Sequence changes in a minibinder against a bacterial transcriptional regulator

The target, a bacterial transcriptional regulator or one domain of it: MALTSDFKKTIRDRAQNDKSFRQALLIEAVSELLADNLDVAKSLLRDYINATIAFEPLAKKIHKNSKSLQRMFSKSGNPTAESLFSVISVLQEAEGIKLTVSVAH

The starting binder, 90 residues long: QSSLSREERRSEELRRLLRAINALRDQALSELERADPEDKSEYRRIIFRYIRAFARALIEDLRKEGDLSSEEVEELLAEVEEEVFEELAR

Backbone model:
């Protein structure tokens, strides 16, 4: 069962119209990858992509098949590190940001 | 009301943030109740991250308006996270 249309619509509408929210979503997705929570990270990235650039243009930018990319980011998919970092790189560029890391002590 | 102190303005802003965040949380919890039991733990974690992203966006907008320092932003986010996470964890 996926989240229903009301919540997804709220998230999509916000992501389309709120740059701070889109940036926060990317931060949360990368944070989940660093925490080894691939399932959550994929869900956040999938929703970000669907709300913004969409999978087909994204796949073209990274020279991959769109259906294959969508499958990699599905619940059962297991994207390679190459695919994950290629996607994150394109999303950062499209959003006009550069994510950096720092150490919390 | 237009002569509110800094602390009164900050408290009022926090209340507005919490109302907006709780509205989104309540919508998400309503949808979570309809999820299959085996998926609820994963969906709760995902919902928490969406709520956290939403809160971060609202607080960042306040920082850009010049009323909050970076330290105050982190304090507010921690307060919001504690309140929202406690409700989500039930």
């Amino acid at each position: 069962m996926a989240l229903t249309s009301d919540f997804k619509k709220t998230i999509r509408d916000r992501a389309q119209n709120d740059k701070s929210f889109r940036q926060a979503l990317l931060i949360e997705a990368v944070s989940e990858l660093l925490a080894d929570n691939l399932d959550v990270a994929k869900s956040l990235l999938r929703d970000y992509i669907n709300a913004t650039i969409a999978f087909e243009p994204l796949a073209k930018k990274i020279h991959k098949n769109s259906k294959s990319l969508q499958r990699m980011f599905s619940k059962s998919g297991n994207p390679t590190a190459e695919s994950l970092f290629s996607v994150i790189s394109v999303l950062q560029e499209a959003e006009g940001i550069k994510l950096t890391v720092s150490v919390a002590h | 009301q237009s002569s509110l102190s800094r602390e009164e303005r900050r408290s009022e802003e926090l209340r507005r943030l919490l109302r907006a965040i709780n509205a989104l949380r309540d919508q998400a919890l309503s949808e979570l109740e309809r999820a299959d039991p085996e998926d609820k733990s994963e969906y709760r974690r995902i919902i928490f991250r969406y709520i956290r992203a939403f809160a971060r966006a609202l607080i960042e907008d306040l920082r850009k308006e010049g009323d909050l320092s970076s330290e105050e932003v982190e304090e507010l986010l921690a307060e919001v996270e504690e309140e929202v996470f406690e409700e989500l964890a039930r």

The binder's first two helices cover a mostly helical site. There the target offers hydrophobic Phe7, Ile11, Phe21, Leu25, Val40 and Leu44, along with acidic Glu28, Glu32, Asp39 and Asp47. All structures and outcomes here come from computational predictions of the interface, not measurements. Every mutation is in the binder, and each step is compared with the parent sequence, the best design so far.

The first step combines Arg34Lys and Ala57Ile. Arg34 grazes target Met1 and Thr4, while Ala57 rests on target Ser20 and Phe21. The pair probably leaves the binder holding on far less tightly, and no reliable pose emerges. Isoleucine may be too bulky for position 57, though neither mutation is tried alone.

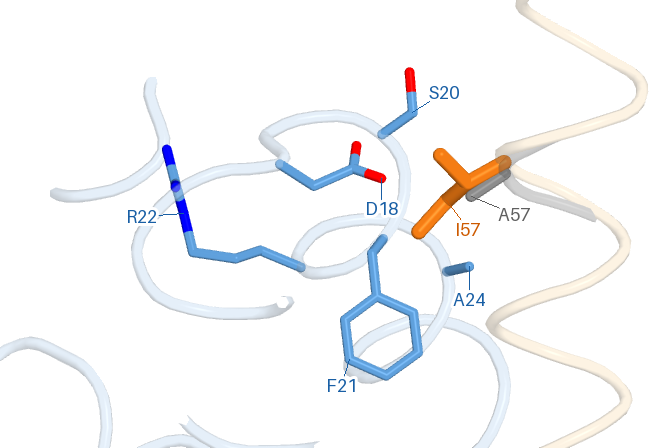
Ala57Ile overlaid on the parent's pose near target Ser20 and Phe21, with the old side chain gray, the new one orange and target residues blue. Dashes in these pictures mark polar contacts in a single prediction; the text goes by what most predictions agree on, which may be fewer bonds.

Next, Arg34Tyr and Phe54Tyr replace that peripheral arginine and a ring lying against target Arg14 and Phe21. With both introduced, the predicted interaction is about unchanged. Tyr34 finds no lasting partner and Tyr54 keeps the same neighbors, suggesting room for its hydroxyl.

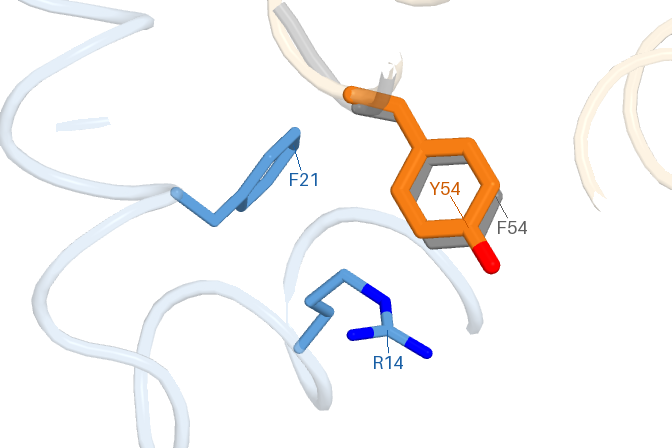
Phe54Tyr beside target Arg14 and Phe21.

Glu31Asp shortens a side chain that hydrogen-bonds to target Thr4 and the backbone of Thr4 and Phe7. I'd call it neutral for predicted binding. Asp31 loses the backbone bonds but keeps the other bond and the packing on both residues. It also avoids the like charge of target Asp6, which may compensate.

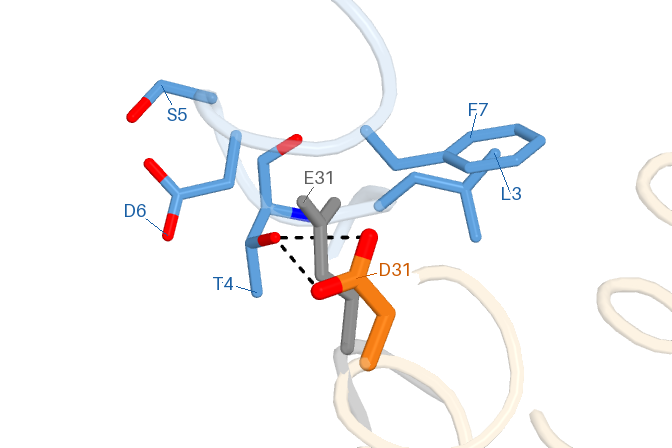
Glu31Asp alongside target Leu3 through Phe7.

Ile47Tyr and Arg49Pro arrive together. Ile47 touches target Leu3, while Arg49 forms salt bridges with target Glu28 and Glu32 and leans on Leu44. One would expect this variant to bind far more tightly, and it becomes the parent sequence. Tyr47 reaches target Phe7, and Pro49 sits against target Val40 and Leu44. Proline usually strains a helix, but hydrophobic packing may outweigh both that and the lost salt bridges. The credit belongs to the pair.

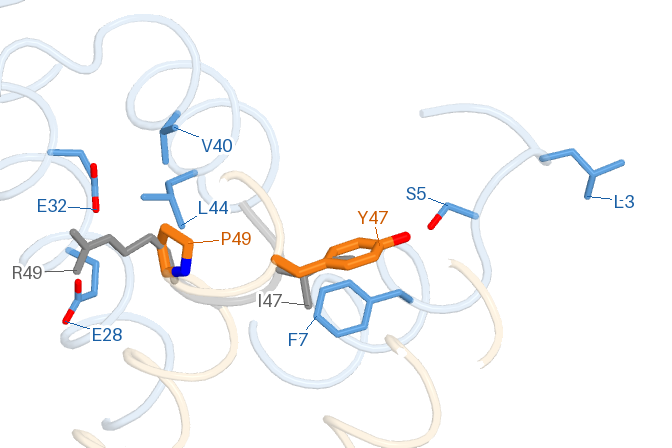
Arg49Pro and Ile47Tyr with target Leu3, Phe7, Glu28, Glu32, Val40 and Leu44.

Lys64Gln changes a residue that now only brushes target Ser20 and Gln23. Its predicted effect on affinity is neutral. Gln64 makes no persistent contact, and there was probably little to lose.

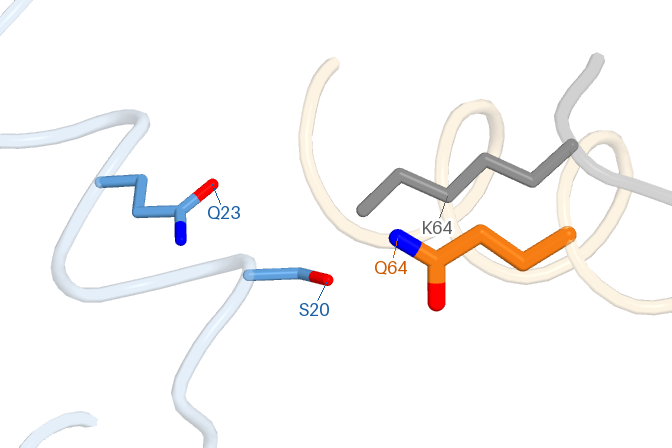
Lys64Gln near target Ser20 and Gln23.

Tyr50Trp alters a central residue. Tyr50 nestles among target Phe7, Ile11, Leu25, Leu44 and Asp47, hydrogen-bonding to Lys8, Ser43, Asp47 and nearby backbone. The model has this variant binding much less tightly. Trp50 adds contact with target Leu3 and Phe21 but loses the hydrogen bonds. The larger ring may crowd the pocket.

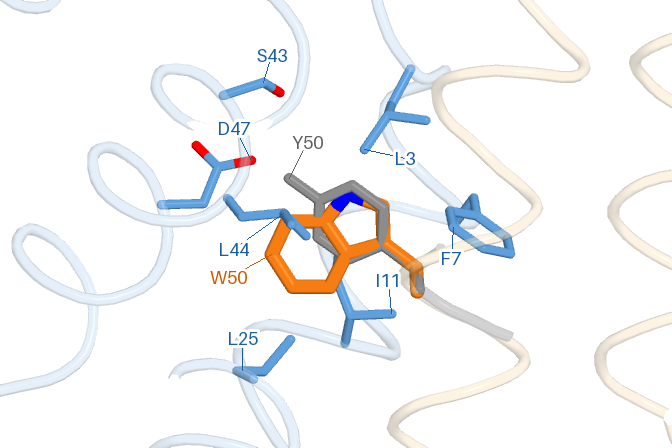
Tyr50Trp among target Phe7, Ile11, Leu25, Leu44 and Asp47.

The following step pairs Tyr50Asp, in that same pocket, with Arg52Tyr. Arg52 forms salt bridges with target Glu28 and Glu32. Once these go in, the predicted interaction weakens sharply, and the binder has no dependable placement. A carboxylate among hydrophobic residues and beside target Asp47 is a plausible culprit, though losing the arginine could contribute.

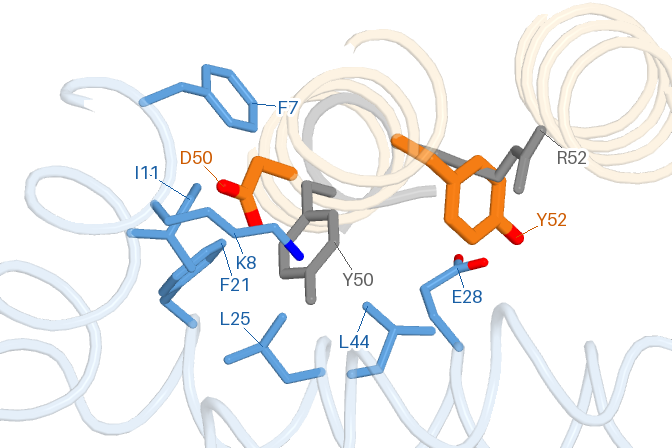
Tyr50Asp and Arg52Tyr overlaid on the parent's pose near target Phe7, Leu25, Glu28 and Leu44.

Arg52Tyr returns with Leu24Tyr, which replaces a leucine resting on target Phe7 and Ile11. I'd call this pair a loser for predicted binding. Tyr24 extends its contacts to target Thr10, while Tyr52 touches target Glu28 without any salt bridge. Either the lost charge or the added bulk could be responsible.

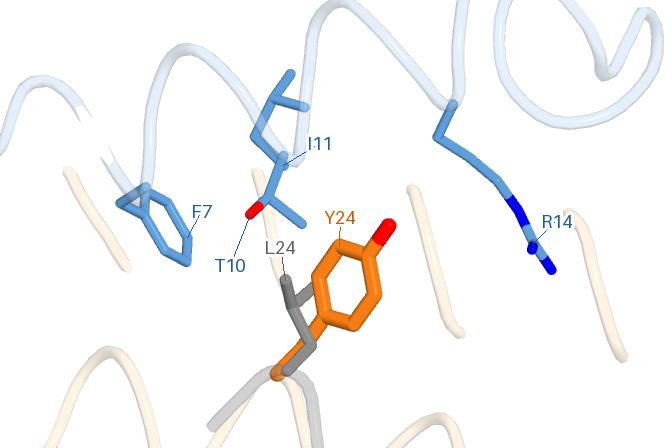
Leu24Tyr beside target Phe7, Thr10, Ile11 and Arg14.

Arg45Tyr replaces an arginine that forms a salt bridge with target Asp39. One would expect this variant to bind about as tightly as its parent. Tyr45 merely skims target Val40, so the bridge apparently contributes little.

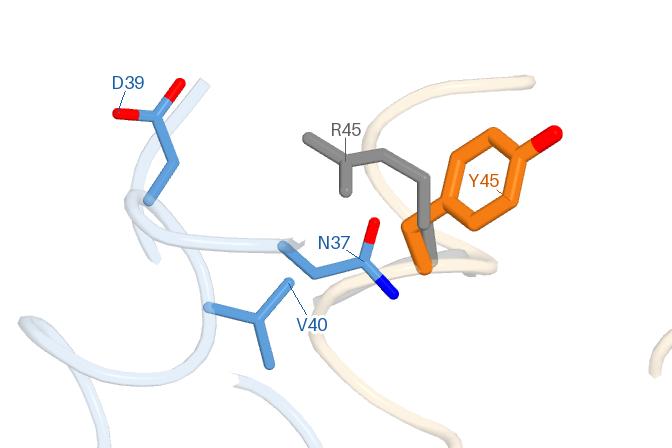
Arg45Tyr near target Asn37, Asp39 and Val40.

Tyr50Phe removes the hydroxyl that bonds to target Lys8, Ser43 and Asp47. This one comes out as affinity-neutral in the prediction. Phe50 keeps the ring's packing without any hydrogen bonds. That suggests tryptophan's problem was size or shape more than missing bonds.

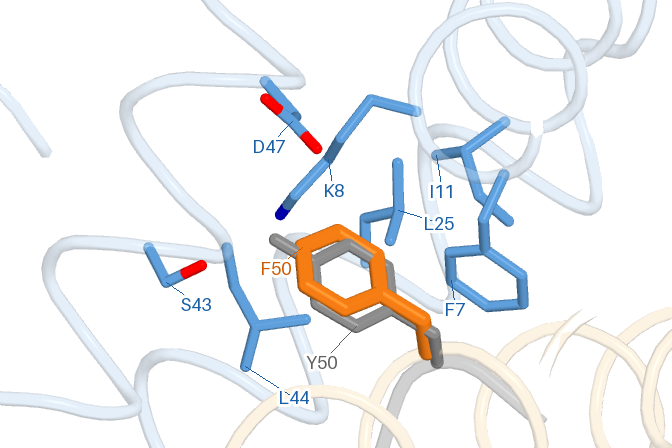
Tyr50Phe among target Phe7, Ile11, Leu25, Ser43, Leu44 and Asp47.

Ala28Leu and Tyr50Lys come next, changing an alanine that touches target Phe7 and, again, the pocket tyrosine. The pair is predicted to leave the binder gripping more tightly, and both mutations join the parent sequence. Leu28 offers Phe7 a larger hydrophobic surface. Lys50 lies along Phe7, hydrogen-bonds to target Ser43 and forms a salt bridge with target Asp47, while binder Glu31 gains backbone bonds. Lysine's greasy stem and positive tip plausibly suit this mixed pocket, but its share of the gain is not isolated.

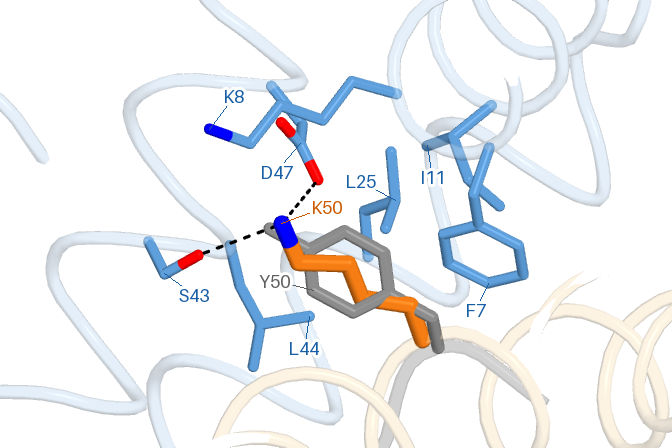
Tyr50Lys with target Phe7, Ser43, Leu44 and Asp47.

Glu13Ile changes a first-helix residue with no regular target contact. Once it is introduced, the computed interaction strengthens, and the mutation is kept. Ile13 has no steady partner either, and binder Arg52 even loses its bridge to target Glu32. The contacts don't explain this gain.

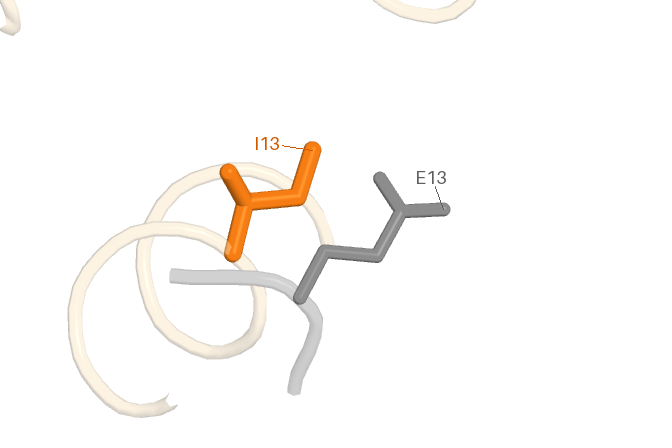
Glu13Ile, with no target residue close enough to draw.

Leu28Ala reverts the leucine on target Phe7, and Ala57Ser adds a hydroxyl beside target Ser20 and Phe21. I'd call the combination a loss for predicted binding. Both residues keep their partners, but binder Gln27 and Glu31 lose backbone bonds to target Asp6 and Thr4, respectively. Thinner packing at 28 or a polar group at 57 could be the cause.

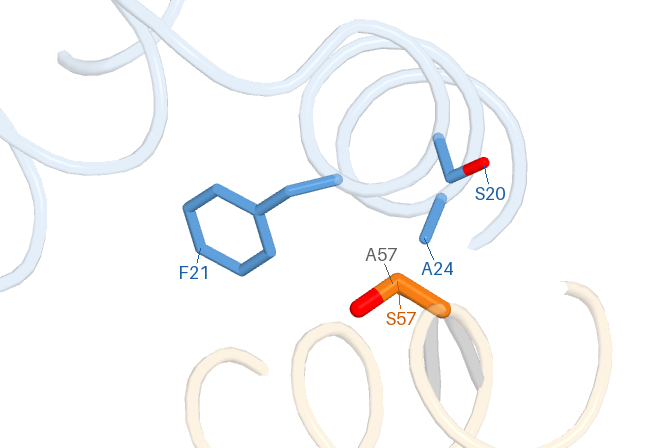
Ala57Ser next to target Ser20, Phe21 and Ala24.

Glu31Asp now appears with Ile46Phe. In this parent, Glu31 bonds along the target backbone from Thr4 to Phe7, and Ile46 sits on target Asp39 and Val40. One would expect this variant to bind far more weakly. Asp31 scarcely reaches target Thr4, Phe46 adds contact with target Ser43, and binder Leu28 comes off target Phe7. The binder may have shifted, but this step alone cannot say which mutation is responsible.

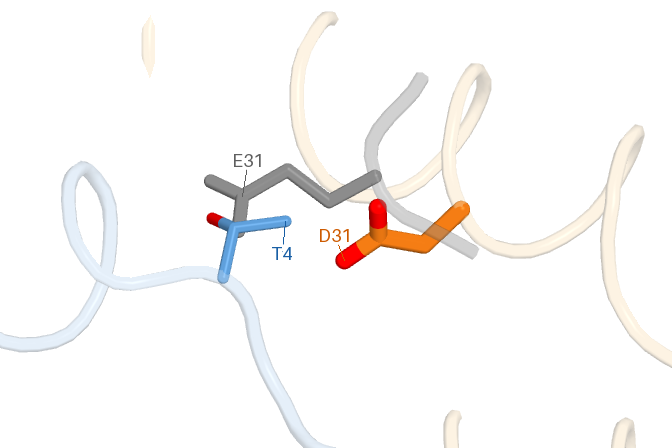
Glu31Asp near target Thr4, with the old binder overlaid on the new pose.

Ile46Phe is then tried alone, replacing the same contact with target Asp39 and Val40. It is predicted to be strongly affinity-reducing, so it needs no help from Glu31Asp. Phe46 again reaches target Ser43, while binder Glu31 loses backbone bonds to target Ser5 and Asp6. The ring may act as a wedge that disturbs the first helix's fit.

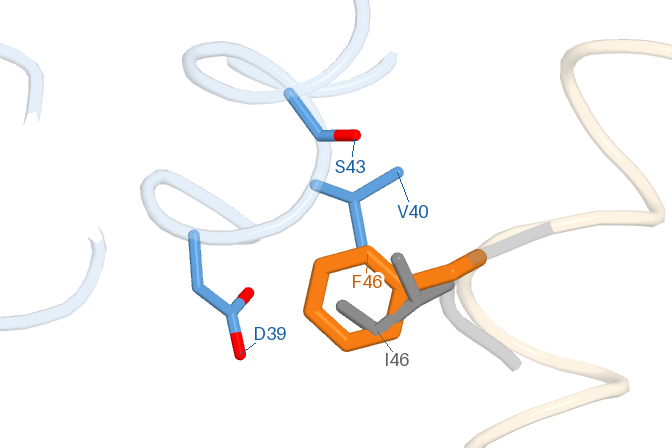
Ile46Phe against target Asp39, Val40 and Ser43.

Ile46Phe is also combined with Glu71Arg, at a third-helix position lacking any steady target contact. This probably leaves the binder attached far less tightly. Arg71 finds no partner and Glu31 loses the same bonds, so the phenylalanine likely dominates again.

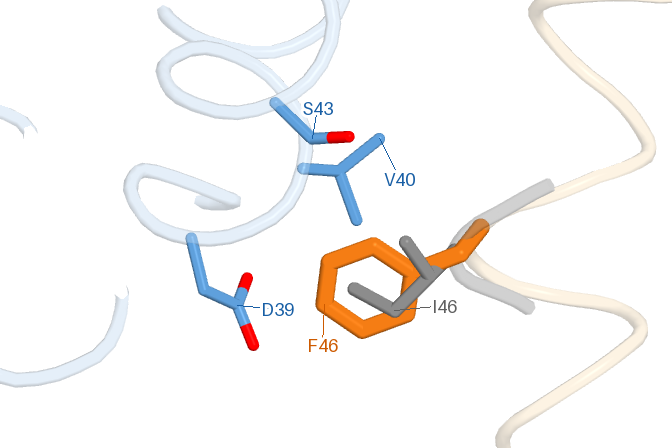
Ile46Phe in the variant with Glu71Arg, beside target Asp39, Val40 and Ser43.

The best design carries Glu13Ile, Ala28Leu, Ile47Tyr, Arg49Pro and Tyr50Lys. It is predicted to bind far better than the start, with a confidently modelled interface.

Its sequence: QSSLSREERRSEILRRLLRAINALRDQLLSELERADPEDKSEYRRIYFPKIRAFARALIEDLRKEGDLSSEEVEELLAEVEEEVFEELAR

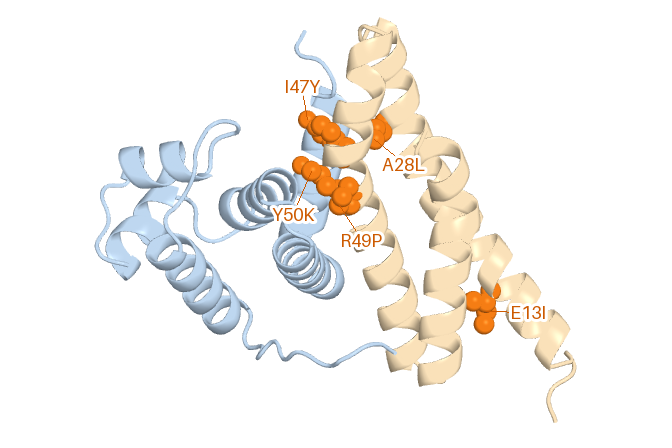
The final complex, with the target pale blue, the binder pale orange and side chains that differ from the start as orange spheres.

For this target, the predictions favor well-fitted hydrophobic coverage. Binder Leu24, Leu28, Tyr47 and Ile51 surround target Phe7, and binder Ile46 and Pro49 cover the patch around target Val40 and Leu44. Target Phe21 is met by small alanines at binder positions 53 and 57 and an aromatic ring at 54. Position 50 accepts tyrosine or phenylalanine, and the best design pairs a lysine there with target Asp47. Binder Glu31 reaches the backbone of the target's N-terminal stretch, and binder Arg56 bridges to target Glu28. Positions 45 and 64 look forgiving, and Ile13 helps for unclear reasons.

The clearest things the predictions advise against are phenylalanine at 46 and tryptophan at 50. Aspartate at 50, tyrosine at 24 or 52, and isoleucine or serine at 57 are also suspect, though each appears only in combination.